Target, dynactin subunit 5 from Saccharomycodes ludwigii: MEKGKKKDIDINRAKWIETNNGNRISIEAIIKVPENILIKGRCCFHPNCKILTINDKNDGKHQGNQISMGEVVILAEDCALLCKSDNDSVQNKHIMKLGSFIYIGEGTELSNVLKLHDRIIVGKNCKIPNNCEVGSVVIIQDGIKLPNHYKIPSYSKVVGNHGKGTSGVTEDFVIQQLEPCFYALIENWCMQLYVGVPISIVQNEMGSYGVYV

Starting antibody Fv: VH: DVQLQESGPSLVKPSQTLSLTCSVTGDSITYDLSSWIRKFPGNRLEYMGYVFPGGVTDYNPSLKSRISITRDTSKNQYYLDLNSVTTEDTATYYCANNSLDYWGQGTLVTVSA VL: DIVLTQSPATLSVTPGNSVSLSCRASQSIGNVLHWYQQKSHESPRLLIKYASTLESGIPSRFRGRGRGTRFRLSINSVETEDFGMYFCQQSLSELKTFGGGTKLEIK

Predicted complex (target, then binder):
Amino acid sequence: MEKGKKKDIDINRAKWIETNNGNRISIEAIIKVPENILIKGRCCFHPNCKILTINDKNDGKHQGNQISMGEVVILAEDCALLCKSDNDSVQNKHIMKLGSFIYIGEGTELSNVLKLHDRIIVGKNCKIPNNCEVGSVVIIQDGIKLPNHYKIPSYSKVVGNHGKGTSGVTEDFVIQQLEPCFYALIENWCMQLYVGVPISIVQNEMGSYGVYV
Amino acid sequence: DVQLQESGPSLVKPSQTLSLTCSVTGDSITYDLSSWIRKFPGNRLEYMGYVFPGGVTDYNPSLKSRISITRDTSKNQYYLDLNSVTTEDTATYYCANNSLDYWGQGTLVTVSA
Amino acid sequence: DIVLTQSPATLSVTPGNSVSLSCRASQSIGNVLHWYQQKSHESPRLLIKYASTLESGIPSRFRGRGRGTRFRLSINSVETEDFGMYFCQQSLSELKTFGGGTKLEIK
């Protein structure tokens, strides 16, 4: 595991909260409307990652928009999961579903994604927008922006074409096939990332950021 | 386009460590499975092993305890160390990506006194 | 370990004739079997992936078949550039394995 942030030395002093189901949540994680966020267990939310369920301007309640996660979902620093309504209809809620053994890289944004299945690596600074679906056993390299409503089949590697300019983010990519062995490889790596979190437990009574399934 | 290139010594003495570097351009090794393969005189291919993110490795049982595959993602390189070589380790060594559709050119390593 | 057994070890053929090479796996590997050609002093070249899918740029005279434990590579109307070594390779397991190879040579 590599670390390149300028605050890496100070991360050992960062406080983490561990829930009864083993979720490890940085106190610097930004979680809005936690009652709409369902987490199975052993997930890890790094500092400054954002998990936001945002109601639009036409209601005052936090019902409707939800984010659900399985086990061992690793949210790296500064990544964002955003789930919001985009019209005035009170029936138009969005449910963003993430499976298990998923890594979301630094600075990556998931906005109103329909579903991520299981065993997925999303690299740094990706953008996965409205109603995308990602199958099981998938690797998305750094700097990929998917179109809306895009479906990535299971056992896929998404590789950017290297016409990269100054941004390092590309909409020009190809899909390669992953071999069956990646089923276990991705799972094992996600587990290593989970167990490798240096934690200092602050208080588990106050650590209920998510809702049990 | 993806390119892989092996570098390292062409002659190694018995009992020494064989160390090779694979340099990769045109694709990132960060989330990939990176492989070493060798071809013996007599045209037999042997998959030696791989390295994956988090230092996850697996090695051909015939090489167990003598082999180490490591990587440096900042240089986009990965490495082979084979300890305690004998003349039976004389072979052409290749690096390759996971699906083995991109191979290096190969480097002949001779183990001889 | 999944052992791949190729036969025959050597196959002599007159250009223009057709040949078939065998690969047998010690256990079922589904269709996760690939075929490679290697000529002298070259790196292996992928011909067929997943038992039957022809790799881009490979002539249609090459054809793969099989599933489970038995696989074949056929070459219709062998051309002079086809002579060399042919290997099967499985990727079902994390540790890939190769067959012992078949040498295709001019008769």

The site combined a helical stretch of the target, including P180, C181, F182, L185 and W189, with strand residues I121, I139 and K157 and loop residues Q141, D142 and E179. Antibody residues are marked heavy or light and numbered sequentially along each chain. All structures and binding effects described here came from computation, with no laboratory measurement behind them. Each trial mutated the parent, the best design up to that point, and was compared with it.

## Trial 1: heavy 31

Heavy Y31N, in CDR-H1, was predicted to impair binding severely. The tyrosine had rested against target I121, G123, D142 and W189 and hydrogen-bonded to D142. The variant could not be placed reliably. Asparagine can form hydrogen bonds, but probably lacked the reach and broad surface of the ring.

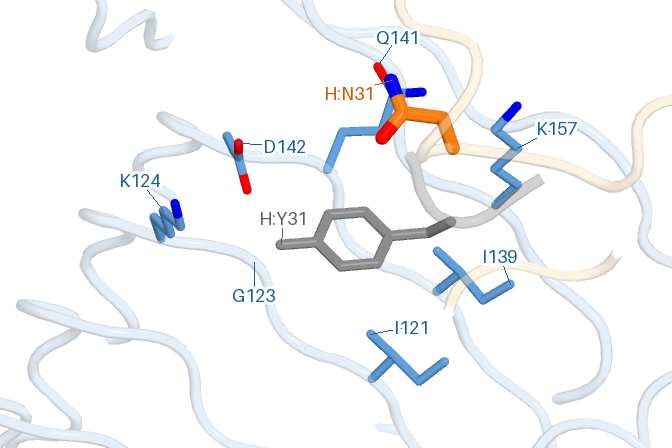
Heavy Y31N overlaid on the parent's pose near target I121, G123 and D142, with the old side chain gray, the new one orange and target residues blue. Dashes in these pictures mark polar contacts in a single prediction; the text follows the consensus of the predictions, so the two can differ.

## Trial 2: heavy 98 and light 94

With heavy N98D + light E94P, in CDR-H3 and CDR-L3, predicted affinity rose. Heavy 98 still met target F182, and light 94 still met C181 and L185, so the contacts did not explain the gain. Proline may have suited that nonpolar patch better than charged glutamate, but neither mutation was tested alone. Both entered the parent.

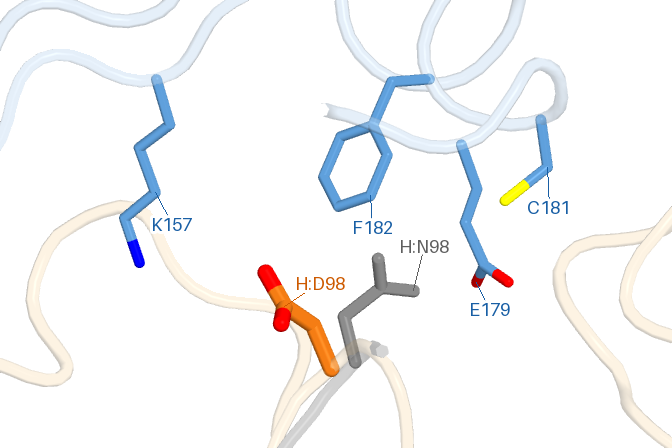
Heavy N98D with target K157, E179, C181 and F182.

## Trial 3: heavy 50 and light 94

Heavy Y50Q + light P94V was predicted to bind far worse. Heavy Y50, in CDR-H2, and light P94 had both leaned on target L185, and the variant had no dependable pose. Losing the aromatic surface, the proline's rigidity or both could have been responsible.

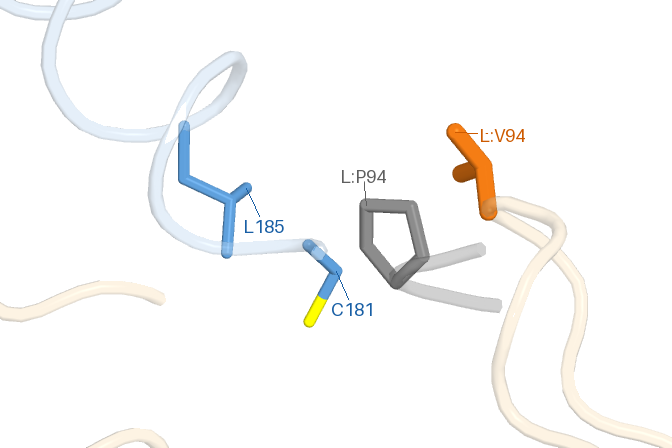
Light P94V overlaid on the parent's pose beside target C181 and L185.

## Trial 4: heavy 28 and 55

Heavy S28R + G55N left predicted affinity about the same. In CDR-H1, a glancing contact with target Q141 became a backbone hydrogen bond, which needs no particular side chain. Heavy 55, in CDR-H2, made no lasting contact before or after. Neither mutation was kept.

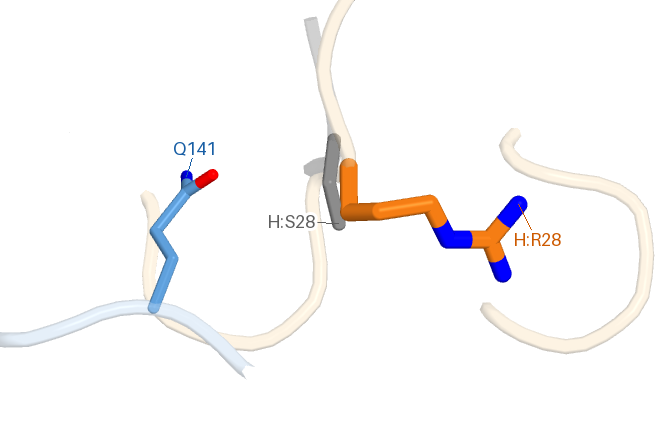
Heavy S28R beside target Q141.

## Trial 5: heavy 52

Heavy F52I, in CDR-H2, was predicted to weaken binding greatly. Phenylalanine had touched both target F182 and L185, whereas isoleucine reached only L185. A new contact between heavy V56 and target Q192 did not compensate, suggesting that the ring's contact with F182 mattered.

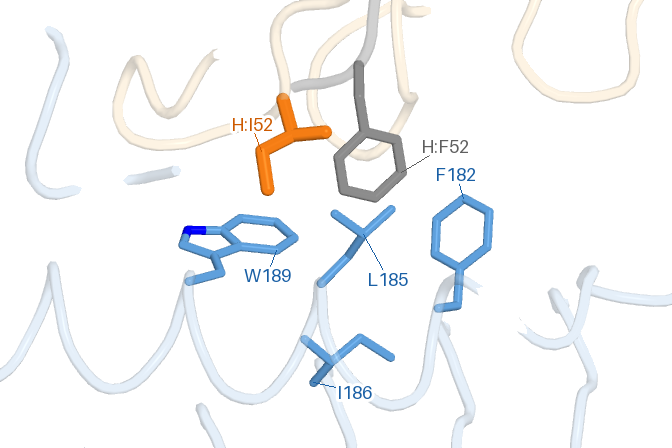
Heavy F52I among target F182, L185 and W189.

## Trial 6: light 93 and 94

Predicted affinity fell sharply with light S93F + P94M. In CDR-L3, serine had only grazed target C181, while proline had sat against C181 and L185. The variant's placement was uncertain. Added bulk or a looser backbone may have disturbed the loop.

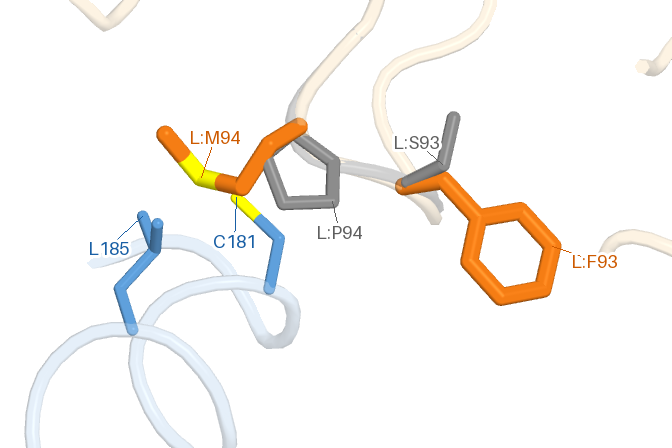
Light S93F + P94M overlaid on the parent's pose near target C181 and L185.

## Trial 7: heavy 27 and 31

Heavy D27Y + Y31R, both in CDR-H1, was predicted to bind much worse, and no trustworthy pose emerged. Heavy D27 had formed a salt bridge with target K157 and a hydrogen bond with Q141, while heavy Y31 had spanned the surface from I121 to D142. Exchanging an acid and adding a base near K157 may have been unfavorable, but losing the ring at 31 could have sufficed.

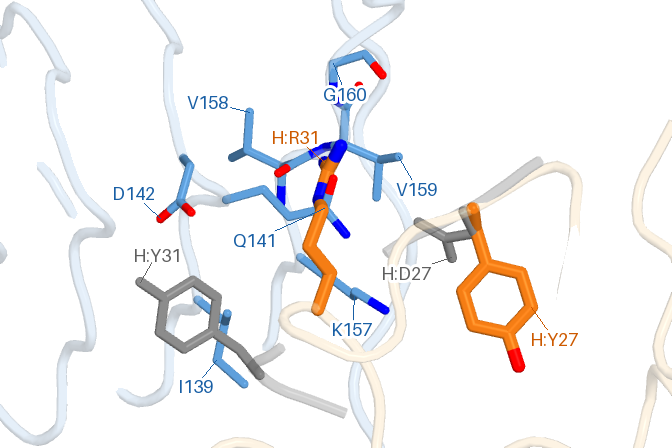
Heavy D27Y + Y31R overlaid on the parent's pose near target Q141, D142 and K157.

## Trial 8: heavy 52

Heavy F52L was predicted to impair binding heavily. Like isoleucine, leucine held target L185 but lost F182. Heavy V56 gained contacts with target N188 and W189, while heavy D27 lost its hydrogen bond to Q141. The two substitutions together suggested that this position needed an aromatic ring's shape as well as hydrophobicity.

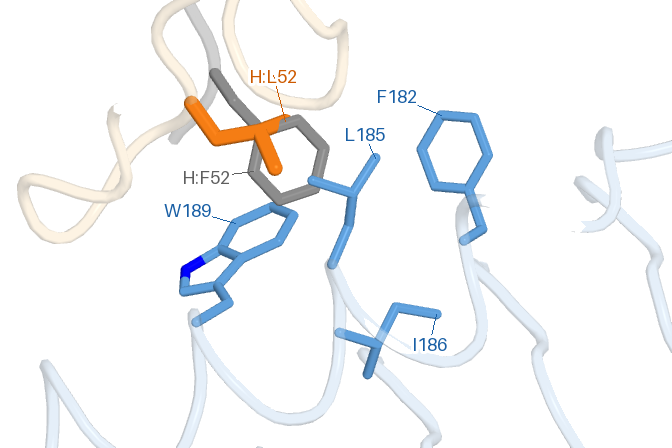
Heavy F52L among target F182, L185 and W189.

## Trial 9: heavy 53

Heavy P53L, in CDR-H2, was predicted to strengthen binding. Proline had lain against target W189 and made a backbone hydrogen bond to it; leucine retained the side-chain contact. No new contact accounted for the gain, though the longer side chain may have fitted the tryptophan better. This variant became the parent.

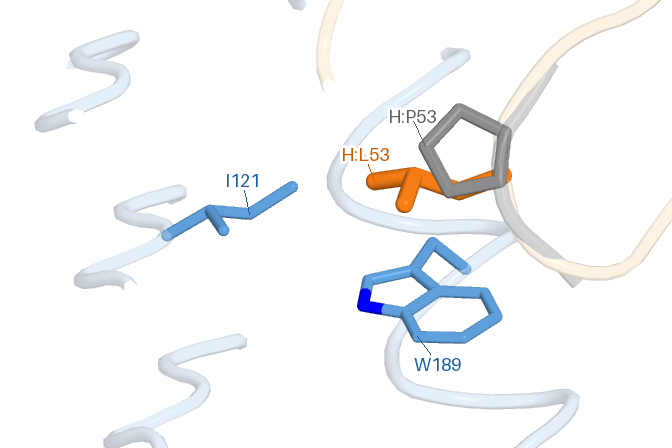
Heavy P53L beside target I121 and W189.

## Trial 10: light 93

Light S93T made no appreciable difference to predicted binding. Threonine, like serine, only brushed target C181, so its extra methyl group apparently had little to engage. The parent kept serine.

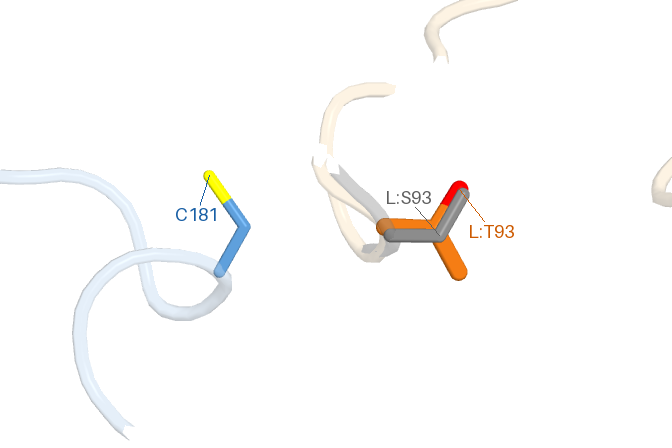
Light S93T beside target C181.

## Trial 11: heavy 34 and 56

Heavy S34W + V56F was predicted to improve binding. In CDR-H2, valine had scarcely reached target Q192, but phenylalanine lay along L185, N188, W189 and Q192. Heavy 34, in CDR-H1, had no stable target contact in either form.

The pose shifted, bringing heavy F52 against target I121, I139 and W189. Heavy L33 left F182, and hydrogen bonds from heavy D27 to Q141 and light H34 to E179 disappeared. Broader aromatic packing plausibly outweighed these losses, although heavy W34 might have helped indirectly. Both mutations were carried forward.

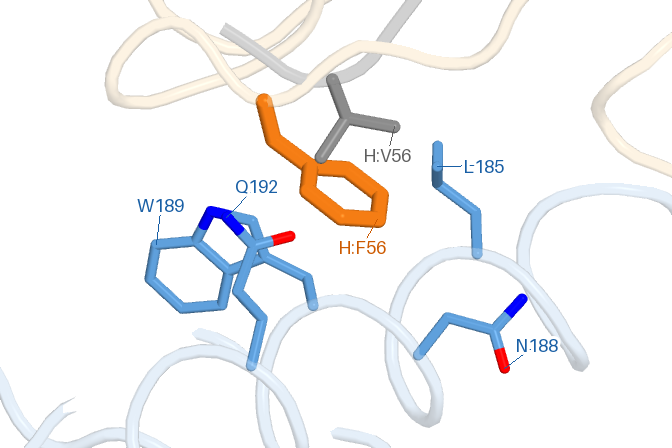
Heavy V56F with target L185, N188, W189 and Q192.

## Trial 12: heavy 50 and 56

The variant heavy Y50F + F56S was predicted to bind far worse. Heavy F50 preserved the contact with target L185, but serine at 56 gave up the helix surface and merely skimmed Q192. Light Y50 also lost its hydrogen bond to target E179. The missing ring at 56 was the likelier cause, though the missing hydroxyl at heavy 50 could have contributed.

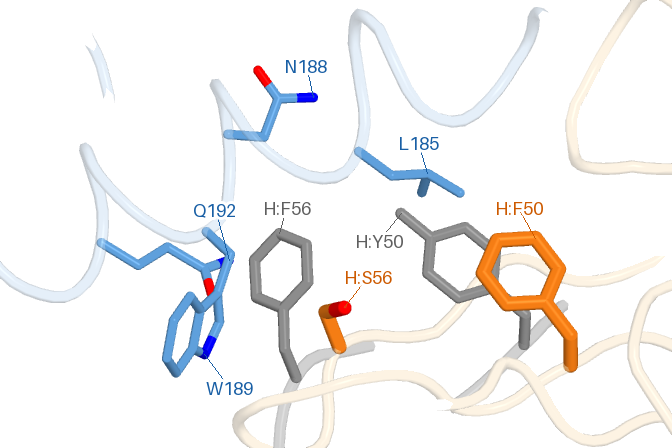
Heavy Y50F + F56S near target L185, N188, W189 and Q192.

## Trial 13: heavy 31 and light 49

Heavy Y31H + light K49Y was predicted to weaken binding. Histidine kept target Q141 and the hydrogen bond to D142, but lost G123 and I139. The light-chain framework lysine had been just within reach of target E179; tyrosine made no persistent contact.

Elsewhere, light H34 and S91 gained hydrogen bonds to E179 and heavy L33 regained F182, while heavy L53, F56 and D98 lost I121, L185 and F182, respectively. The new hydrogen bonds apparently could not offset the reduced packing, and the parent stood.

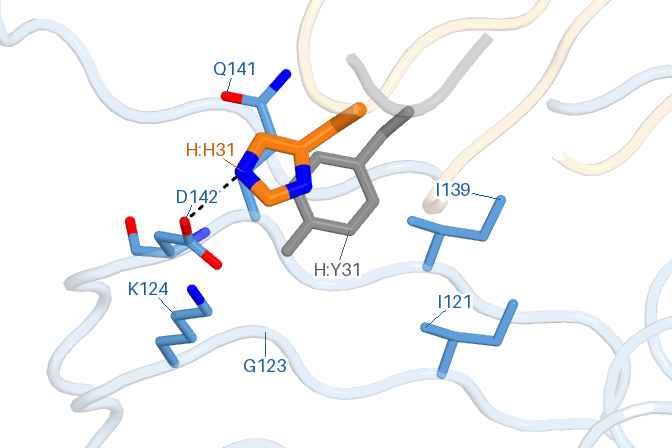
Heavy Y31H near target G123, I139, Q141 and D142.

## Trial 14: heavy 31 and 52

For heavy Y31Q + F52L, predicted affinity fell steeply. The two rings had together covered the target from the Q141 loop, across I121 and I139, to the helix. Without them the pose was unresolved. Heavy F52L had been costly on its own, so glutamine's share remained unknown.

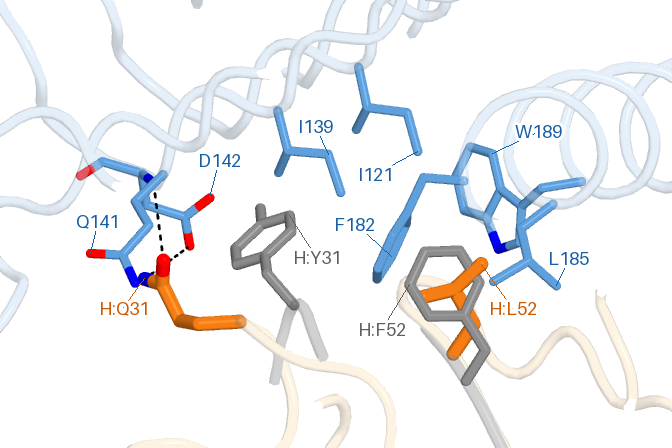
Heavy Y31Q + F52L near target I139, D142, F182 and W189.

## Trial 15: heavy 56 and light 50

Heavy F56Y + light Y50F was predicted to bind about as well as the parent. Heavy Y56 covered the same helix residues as phenylalanine. Light F50, in CDR-L2, stayed against target P180 but lost the hydrogen bond to E179. The rings seemed to matter more than the hydroxyls, unless two effects cancelled. Neither mutation was adopted.

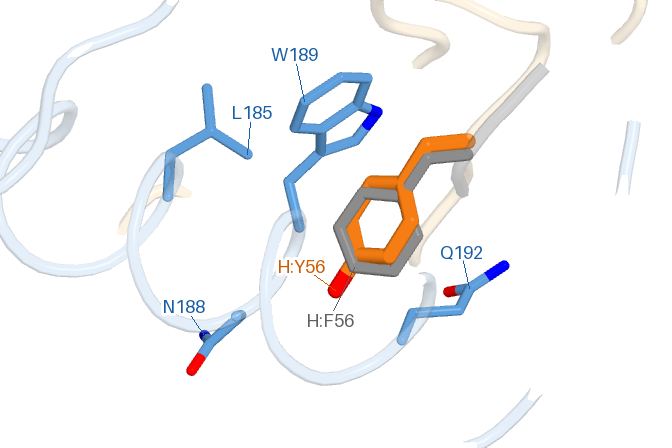
Heavy F56Y with target L185, N188, W189 and Q192.

## Trial 16: heavy 31 and 56

Heavy Y31S + F56W was predicted to impair binding strongly. Serine touched and hydrogen-bonded to target Q141 but lost G123, I139 and D142, while tryptophan kept the helix contacts. The pose shifted, adding a heavy D98 salt bridge to target K157, a light H34 hydrogen bond to E179 and a heavy L33 contact with F182. Losing tyrosine was the probable cause, although tryptophan's bulk could not be excluded.

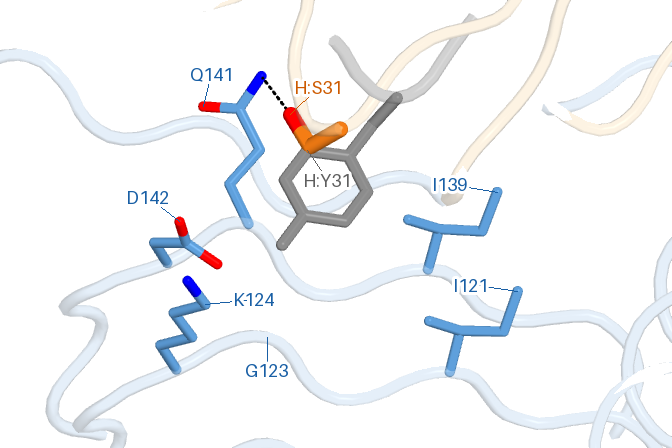
Heavy Y31S near target G123, I139, Q141 and D142.

## Trial 17: heavy 54 and 55

With heavy G54R + G55P, predicted affinity fell a long way. Both CDR-H2 glycines had lightly touched target E2. Heavy R54 instead made a backbone hydrogen bond to W189, and heavy P55 met Q192. These contacts did not explain the decline; the loop may have needed backbone angles that the new residues disfavored.

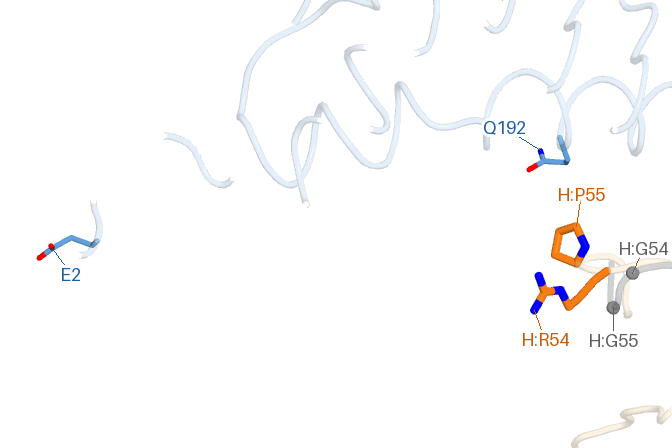
Heavy G54R + G55P near target E2 and Q192.

## The resulting design

The best design came from trial 11 and carried heavy S34W + P53L + V56F + N98D and light E94P. It was predicted to bind far better than the starting antibody, with a confidently modelled interface.

Final sequence: VH: DVQLQESGPSLVKPSQTLSLTCSVTGDSITYDLWSWIRKFPGNRLEYMGYVFLGGFTDYNPSLKSRISITRDTSKNQYYLDLNSVTTEDTATYYCANDSLDYWGQGTLVTVSA VL: DIVLTQSPATLSVTPGNSVSLSCRASQSIGNVLHWYQQKSHESPRLLIKYASTLESGIPSRFRGRGRGTRFRLSINSVETEDFGMYFCQQSLSPLKTFGGGTKLEIK

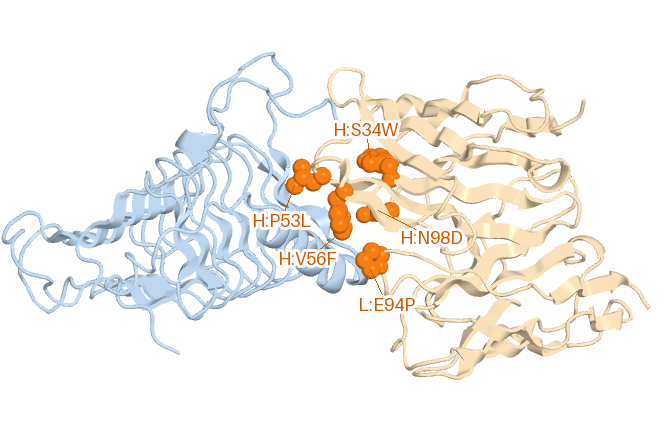
The final complex, with the target pale blue, the binder pale orange and side chains that differ from the start as orange spheres.

## What the target wanted

The predictions favored broad hydrophobic coverage of the target helix and adjoining strands. That meant phenylalanine at heavy 52 against F182, L185, W189, I121 and I139, leucine at heavy 53 beside W189, and phenylalanine or tyrosine at heavy 56 along the helix. Tyrosine at heavy 31 combined packing with a hydrogen bond to D142, and every variant replacing it fared worse.

Heavy Y50 and light P94 flanked target L185, heavy D98 met F182, and a ring at light 50 covered P180. Salt bridges from heavy D32 to K157 and heavy R71 to E2 completed the modelled interface, though neither was tested.

The predictions argued against aliphatic side chains at heavy 52, replacing heavy Y31, and trading packing for extra polar contacts. On evidence from paired mutations only, they also discouraged shrinking heavy 56, replacing light P94 or removing both glycines at heavy 54 and 55.